Side-chain replacements in a nanobody against a mercury transporter

The starting design is a 124-residue nanobody modelled against a mercury transporter sequence from Ignatzschineriaceae, possibly a single domain of that protein.

Target: MQNITLSVPEISCGHCTSSIENGLSKLAGVDSVSADVATKTAHISFDEATLSIDAILAALDDLGFEAKVI

Starting nanobody: EVQLLESGGGLVQPGGSLRLSCAASGFTFYESFMSWVRQAPGKGPEWVSGIRARGGRAYYARSVEGRFTISRDNSKNTLYLQMNSLRAEDTAVYYCAKGFLPFLISGDWDPDHRGQGTLVTVSS

The two are predicted to dock like this:
């Protein structure tokens, strides 16, 4: 398991955080997702043998959220 | 209905290059995030690369970064994968996929959003 924090500057409201949490939680290898409107960040726990960081970033981009690792 | 047709696969020696193409129809190509996914014999699918809608930002699996380049020609509804410095471990069937959606189905990917694949064999 690996934990990362992403900067997601386009988070603006609870709909954004729900979209991110629901969308990423469906990925094989994701253990937990928590997005925060106030800090515009997402915290993700995942199995790095199953899922790469770039794949997580690509999934966010497909959902409409450009992101980068902090 | 989404239609994706991969081409450009073949047999190549280690260190060689191939360029894969994917002809797309049945959806608004330039508004879609597009991906390449590969499946080696006896293994599950592995996401290789993706490119954002309209173009610009590209994403790569760590195993191919620096060797593969994804691109798109939105005027021709075509997705490309330039594969350089090929290795035996790159041997797989390569699939063009619409979006990142195949990985939203836990453990499997949705065949309605991918093509039939093109085989790349890297062997001396």

All structures and binding outcomes here are computed, and none is measured. Numbering runs sequentially along each chain, without an antibody scheme.

The binder sits across an acidic target helix spanning Asp54 to Leu63. Its Phe33 (CDR1), Trp47 (framework), Tyr59 (CDR2) and Phe100 (CDR3) surround target Ala58. From CDR2, Arg52 forms salt bridges with target Asp61 and Glu66, while Arg57 reaches Glu66 and the Ala67 backbone in the loop beyond the helix. Each trial modifies the best design so far, and only improvements are carried forward.

1. With p.Tyr59Val/p.Leu104Tyr, the binder is predicted to rank far below the starting design. Binder Tyr59 lies against target Asp54, Leu57, Ala58 and Asp61 and hydrogen-bonds to Asp61, whereas Leu104 in CDR3 has no stable partner. The variant cannot be placed reliably. Valine lacks both ring and hydroxyl, a plausible cause, although the two replacements are not separated.

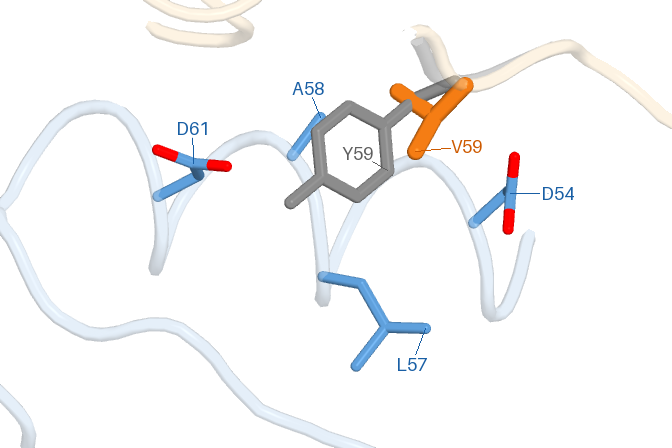
p.Tyr59Val overlaid on the earlier pose, with the old side chain gray, the new one orange, and target Asp54, Leu57, Ala58 and Asp61 blue. These views use one predicted model apiece and draw its polar contacts as dashes; the text follows the consensus of the predictions, so the two can differ.

2. The sequence containing p.Phe33Arg/p.Arg52Tyr/p.Ser106Phe is predicted to bind far more loosely. It gives up the binder ring covering target Ala58, Asp61 and Asp62 and the charge paired with Asp61 and Glu66, while Ser106 in CDR3 only grazes the target. No dependable arrangement emerges to show which change matters.

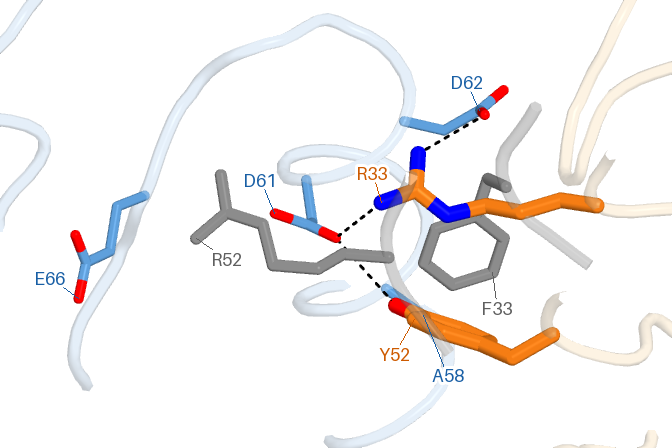
p.Phe33Arg/p.Arg52Tyr beside target Ala58, Asp61, Asp62 and Glu66.

3. Carrying p.Arg52Ser/p.Gly55His, the binder is expected to bind better, and both CDR2 replacements are kept. Ser52 trades arginine's salt bridges for a hydrogen bond to target Asp61, and His55 brushes target Glu66. Binder Leu101 also settles against target Leu63. A shorter polar residue may let the loops seat more comfortably, though the histidine could share the credit.

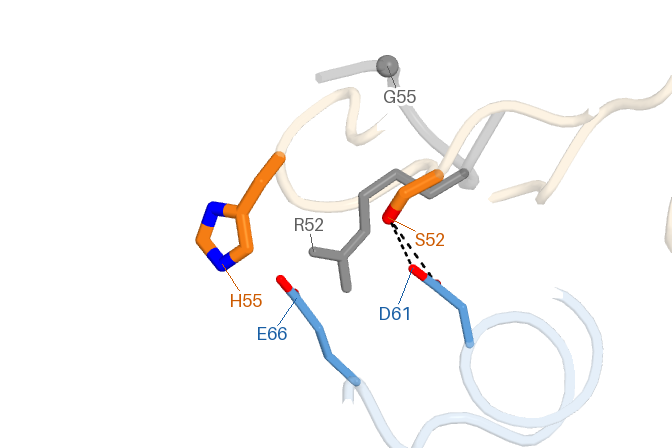
p.Arg52Ser/p.Gly55His beside target Asp61 and Glu66.

4. In the model, p.Arg57Lys/p.Phe100Ile leaves complex formation about the same. Lys57 holds the target Ala67 backbone but loses the Glu66 salt bridge. Ile100 retains target Ala58 and Asp62 while releasing Ala55 and Ala59. Binder Leu104 may compensate, gaining a backbone hydrogen bond with target Ala28 and contact with Ala55.

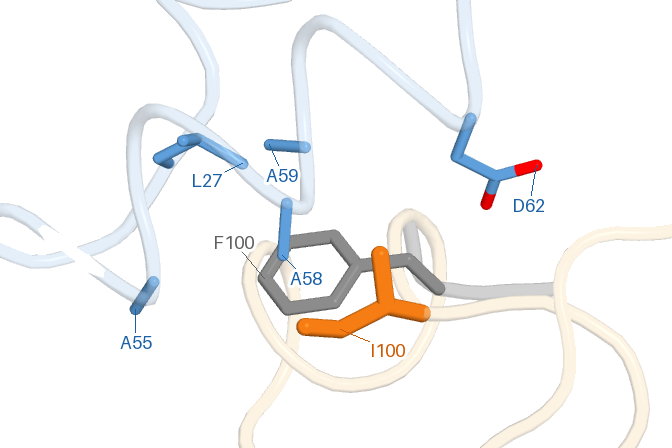
p.Phe100Ile among target Leu27, Ala55, Ala58, Ala59 and Asp62.

5. Bearing p.Ser52Tyr/p.Tyr59Arg, the binder is predicted to bind far less strongly. Both original side chains hydrogen-bond to target Asp61, and the variant has no convincing placement. Crowding at binder position 52 and loss of the ring at 59 are both plausible explanations.

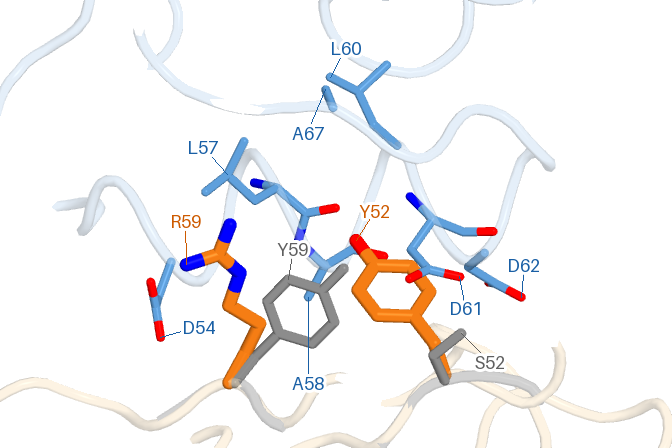
p.Ser52Tyr/p.Tyr59Arg overlaid on the earlier pose, near target Asp54, Leu57, Ala58 and Asp61.

6. With p.Phe100Ile/p.Ile105Ser, the binder is predicted to rank alongside the best design so far. In CDR3, Ile100 again covers less of the helix, and Ser105 only skims target Lys26, where isoleucine rests. Binder Leu104 again picks up target Ala28 and Ala55, and binder Arg54 bonds to the target Gly64 backbone, perhaps offsetting those losses.

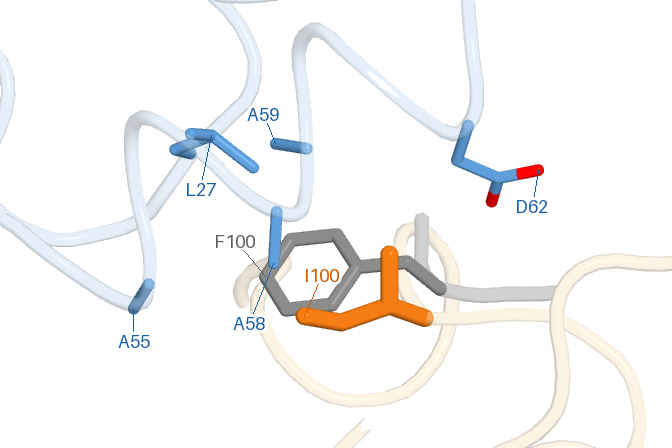
p.Phe100Ile facing target Leu27, Ala55, Ala58, Ala59 and Asp62.

7. The sequence containing p.Arg54Phe is predicted to bind about as tightly as before. Arg54 in CDR2 forms a salt bridge with target Glu10, while phenylalanine finds no lasting contact. That bridge seems dispensable here, possibly because an ion pair gains little over leaving both charges in water.

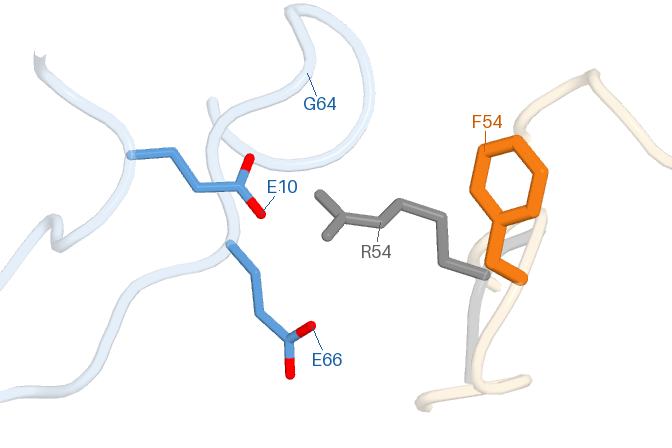
p.Arg54Phe near target Glu10, Gly64 and Glu66.

8. Carrying p.Phe33Val/p.Tyr59Phe/p.Leu104His, the binder is expected to bind far worse. Phe59 keeps a ring but cannot hydrogen-bond to target Asp61, Val33 offers the helix less surface, and His104 puts a polar group where leucine now meets target Leu27. With simultaneous changes and no trustworthy pose, we cannot single out the missing hydroxyl.

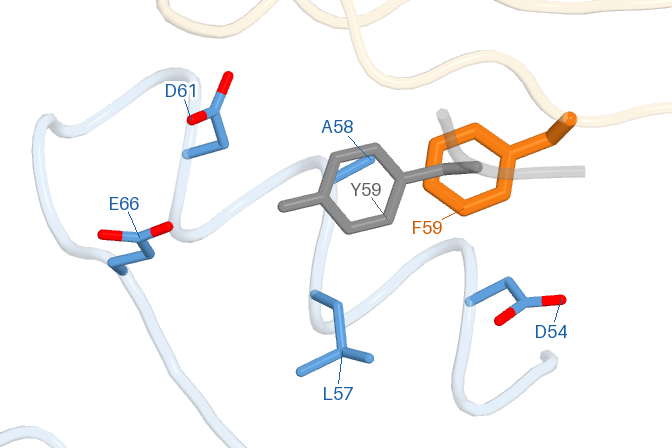
p.Tyr59Phe beside target Asp54, Leu57, Ala58 and Asp61.

9. The pair p.Arg54Asn/p.Phe100Arg is predicted to disfavor complex formation. Asn54 loses target Glu10, and Arg100 touches target Asp62 but gives up the backbone hydrogen bond and the packing on Ala55, Ala58 and Ala59. Contacts with target Leu63 and Ala67 also disappear. Since losing Glu10 is tolerated in trial 7, the likelier problem is a charged side chain at the nonpolar alanine patch.

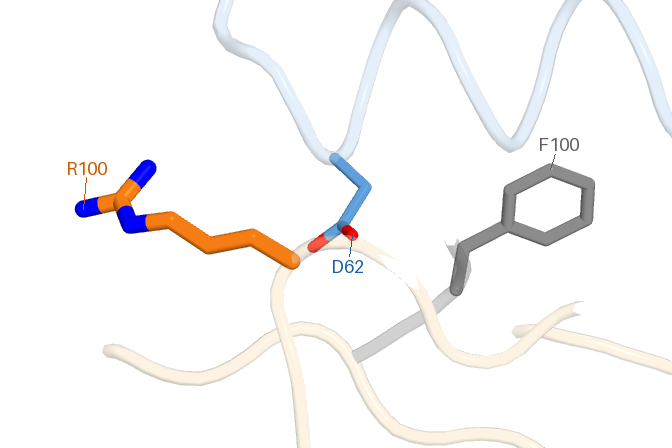
p.Phe100Arg beside target Asp62, with the old binder overlaid on the new pose.

10. Bearing p.Tyr59Met/p.Phe100Tyr, the binder binds far less strongly in the model. Met59 cannot reproduce tyrosine's hydrogen bond to target Asp61, and Tyr100 adds a hydroxyl to the ring covering the target alanines. Either could be costly, but the complex is too uncertain to tell.

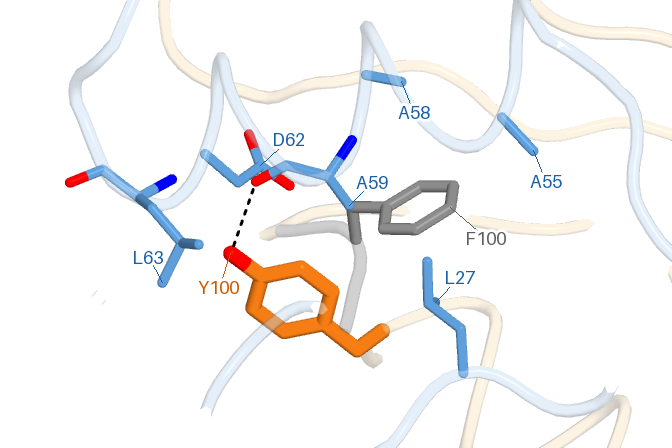
p.Phe100Tyr among target Leu27, Ala55, Ala58, Ala59 and Asp62.

11. With p.Tyr59Asn/p.Leu104Val, the binder is predicted to rank far below the best design so far. Asn59 can form hydrogen bonds but is probably too short to span target Asp54 to Asp61, and Val104 has less reach toward target Leu27. This is inference from the old contacts, as no clear binding mode appears.

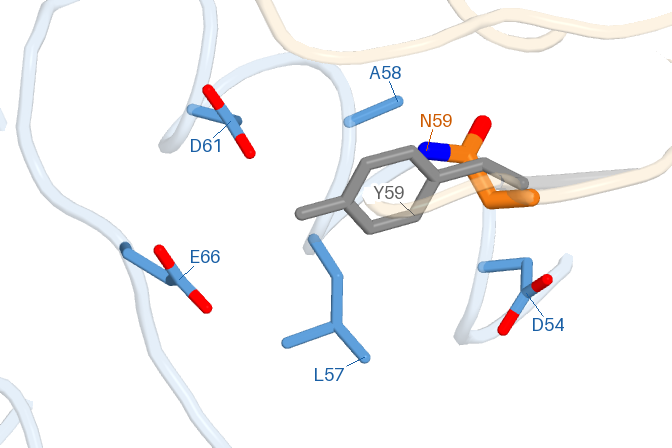
p.Tyr59Asn overlaid on the earlier pose, near target Asp54, Leu57, Ala58 and Asp61.

12. The sequence containing p.Phe33Leu is predicted to bind more tightly and becomes the best design so far. Leu33 meets the same target residues, Ala58, Asp61 and Asp62, while binder Leu104 slips off target Leu27. This CDR1 position evidently needs no aromatic ring. Leucine may fit the space better, but the contacts alone do not explain the gain.

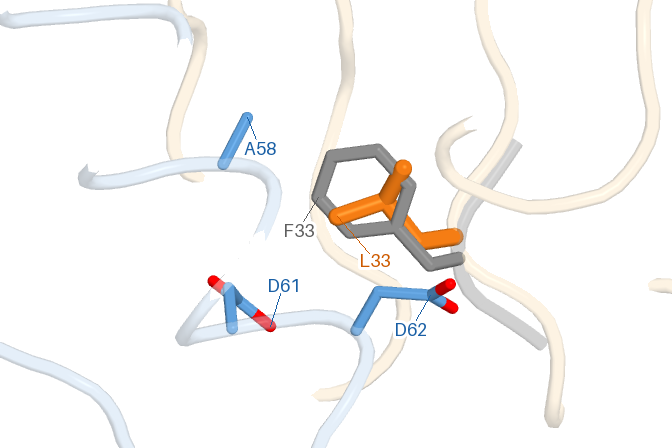
p.Phe33Leu against target Ala58, Asp61 and Asp62.

13. Carrying p.Tyr59Arg/p.Ile105Trp, the binder is expected to bind far worse. The tyrosine lying along the helix is removed, a bulky indole replaces the isoleucine against target Lys26, and the binder finds no settled position. As in trial 5, a positive charge does not appear to make up for the tyrosine, despite the nearby target aspartates.

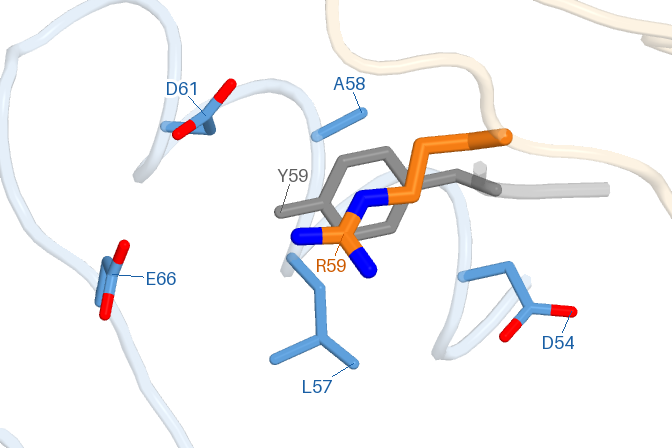
p.Tyr59Arg beside target Asp54, Leu57, Ala58 and Asp61.

14. In the model, p.Arg57Thr/p.Pro102Gly disfavors complex formation. Thr57 scarcely reaches target Glu66, losing both the salt bridge and the hydrogen bond to the Ala67 backbone. That may be explanation enough, although Gly102, which like the proline has no regular target contact, could also loosen CDR3.

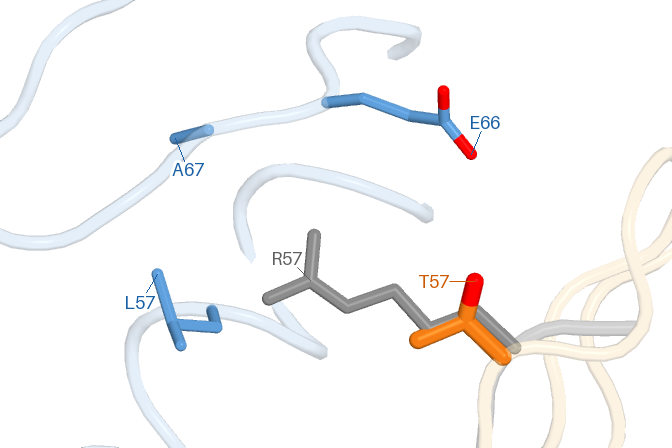
p.Arg57Thr near target Leu57, Glu66 and Ala67.

15. Bearing p.Ser52Asn/p.Phe100Met/p.Leu104Phe, the binder is predicted to bind more strongly, and all three are carried forward. Asn52 hydrogen-bonds to target Glu66 as well as Asp61, and binder Arg54 gains a salt bridge to Glu66. Met100 preserves the alanine packing and the backbone bond to target Asp62, while Phe104 takes over target Leu27 from Phe100. Binder Leu33 loses target Ala58. The richer polar network and the redistributed packing may both contribute.

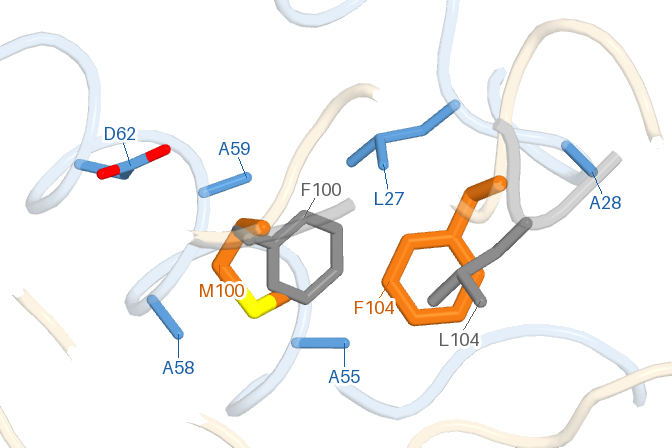
p.Phe100Met/p.Leu104Phe among target Leu27, Ala28, Ala55, Ala58, Ala59 and Asp62.

16. With p.Asn52Ser/p.Met100Leu/p.Ile105Met, the binder is predicted to rank far below the best design so far. Ser52 now only grazes target Asp61, binder Arg54 loses its salt bridges, and His55 loses a hydrogen bond to target Glu66. Branched Leu100 no longer covers target Ala55. New packing of Met105 on target Lys26 and Phe104 on target Leu51 apparently cannot repay these losses.

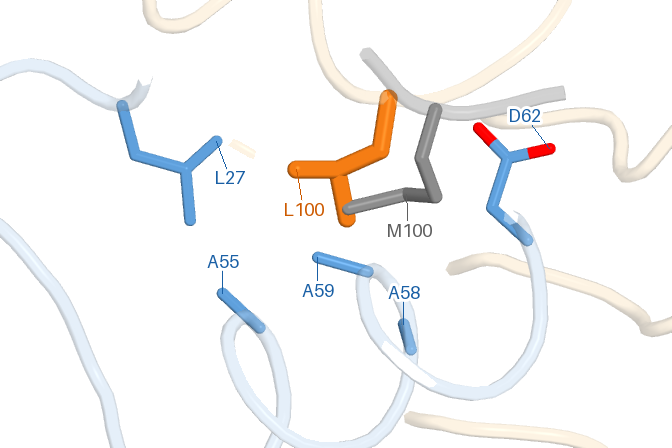
p.Met100Leu among target Leu27, Ala55, Ala58, Ala59 and Asp62.

17. The sequence containing p.Asn52Arg/p.Ala53Val/p.Met100Phe is predicted to bind more loosely. Arg52 pairs with target Asp61 but not Glu66, and binder Arg54 loses its bridges to Glu10 and Glu66. Phe100 exchanges target Ala55 for Leu27, while Val53 in CDR2 stays clear of the target. The long arginine may disturb its neighbors, which would agree with trial 3, but it is not tested alone.

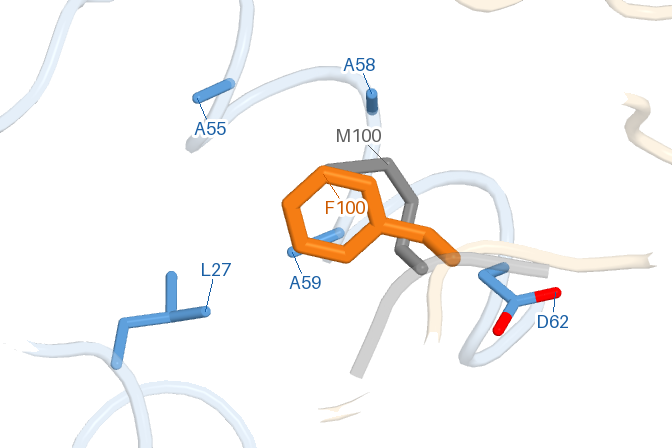
p.Met100Phe among target Leu27, Ala55, Ala58, Ala59 and Asp62.

18. Carrying p.Leu33Pro/p.Ala58Gly, the binder is expected to bind worse. Pro33 leaves target Asp61 and hardly meets Asp62, while binder position 58 in CDR2 just brushes target Asp54 either way. Binder Trp47 loses target Asp54, and Met100 shifts from target Ala55 toward Asp61. Proline and glycine both alter backbone preferences, which could account for such scattered effects.

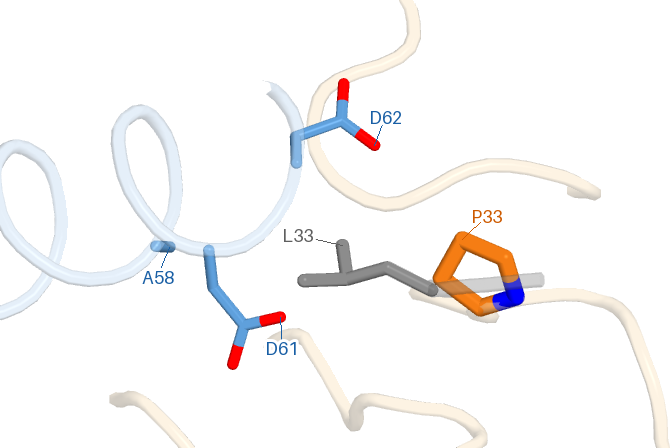
p.Leu33Pro beside target Ala58, Asp61 and Asp62.

19. On its own, p.Arg57Lys is predicted to disfavor complex formation. Lys57 keeps the charge but neither the salt bridge to target Glu66 nor the bond to Ala67, and binder Asn52 also lets go of Glu66. Arginine's broad guanidinium probably serves both partners more easily. Lysine is tolerated in trial 4, but in a different background where it retains Ala67.

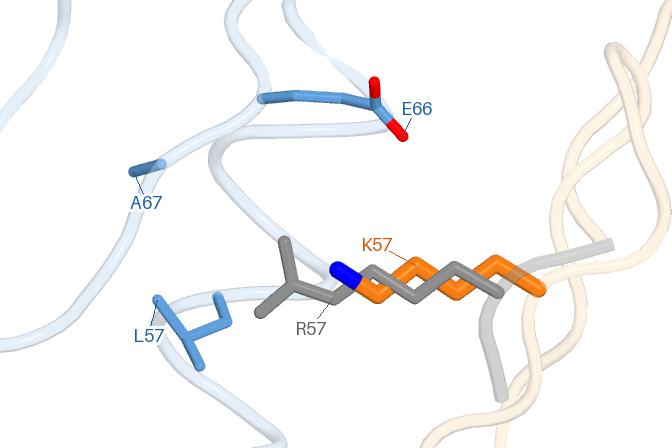
p.Arg57Lys near target Leu57, Glu66 and Ala67.

The best design overall comes from trial 15 and differs from the start by p.Phe33Leu/p.Arg52Asn/p.Gly55His/p.Phe100Met/p.Leu104Phe. It is predicted to bind far better than the starting design, with a confidently modelled interface.

Final nanobody: EVQLLESGGGLVQPGGSLRLSCAASGFTFYESLMSWVRQAPGKGPEWVSGINARHGRAYYARSVEGRFTISRDNSKNTLYLQMNSLRAEDTAVYYCAKGMLPFFISGDWDPDHRGQGTLVTVSS

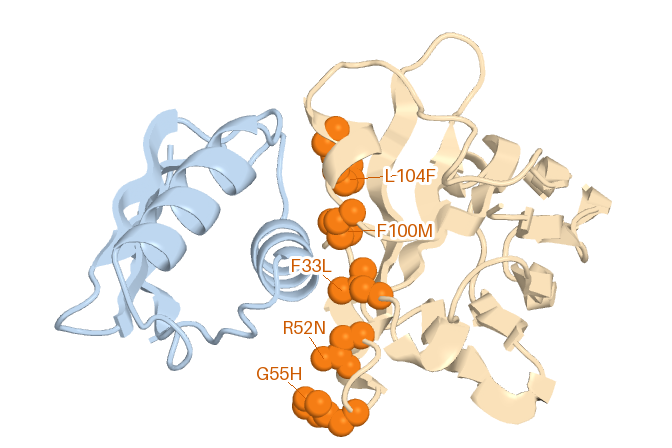
The final complex, with the target pale blue, the binder pale orange and side chains that differ from the start as orange spheres.

For this target, the predictions favor nonpolar cover over the helix alanines, bordered by hydrogen-bond donors for the acidic residues. On the binder, that means leucine at 33 and a hydrophobic residue at 100, best seen as methionine accompanied by Phe104 against target Leu27. Binder Tyr59 lies along the helix and bonds to target Asp61, and every variant lacking it fares far worse, although each carries other changes. Framework Trp47 also covers the helix but is untested.

Around target Asp61 and Glu66, the predictions favor a compact polar residue at binder position 52, with asparagine beside His55 in the best combination, and arginine at 57. They argue against replacing binder Tyr59 or Arg57 and, from combined replacements only, against bulk at 52, proline at 33 and charge at 33 or 100. Acidic as this site is, the predictions favor positive charge beside the target's Glu66 loop and nonpolar side chains over its alanine patch.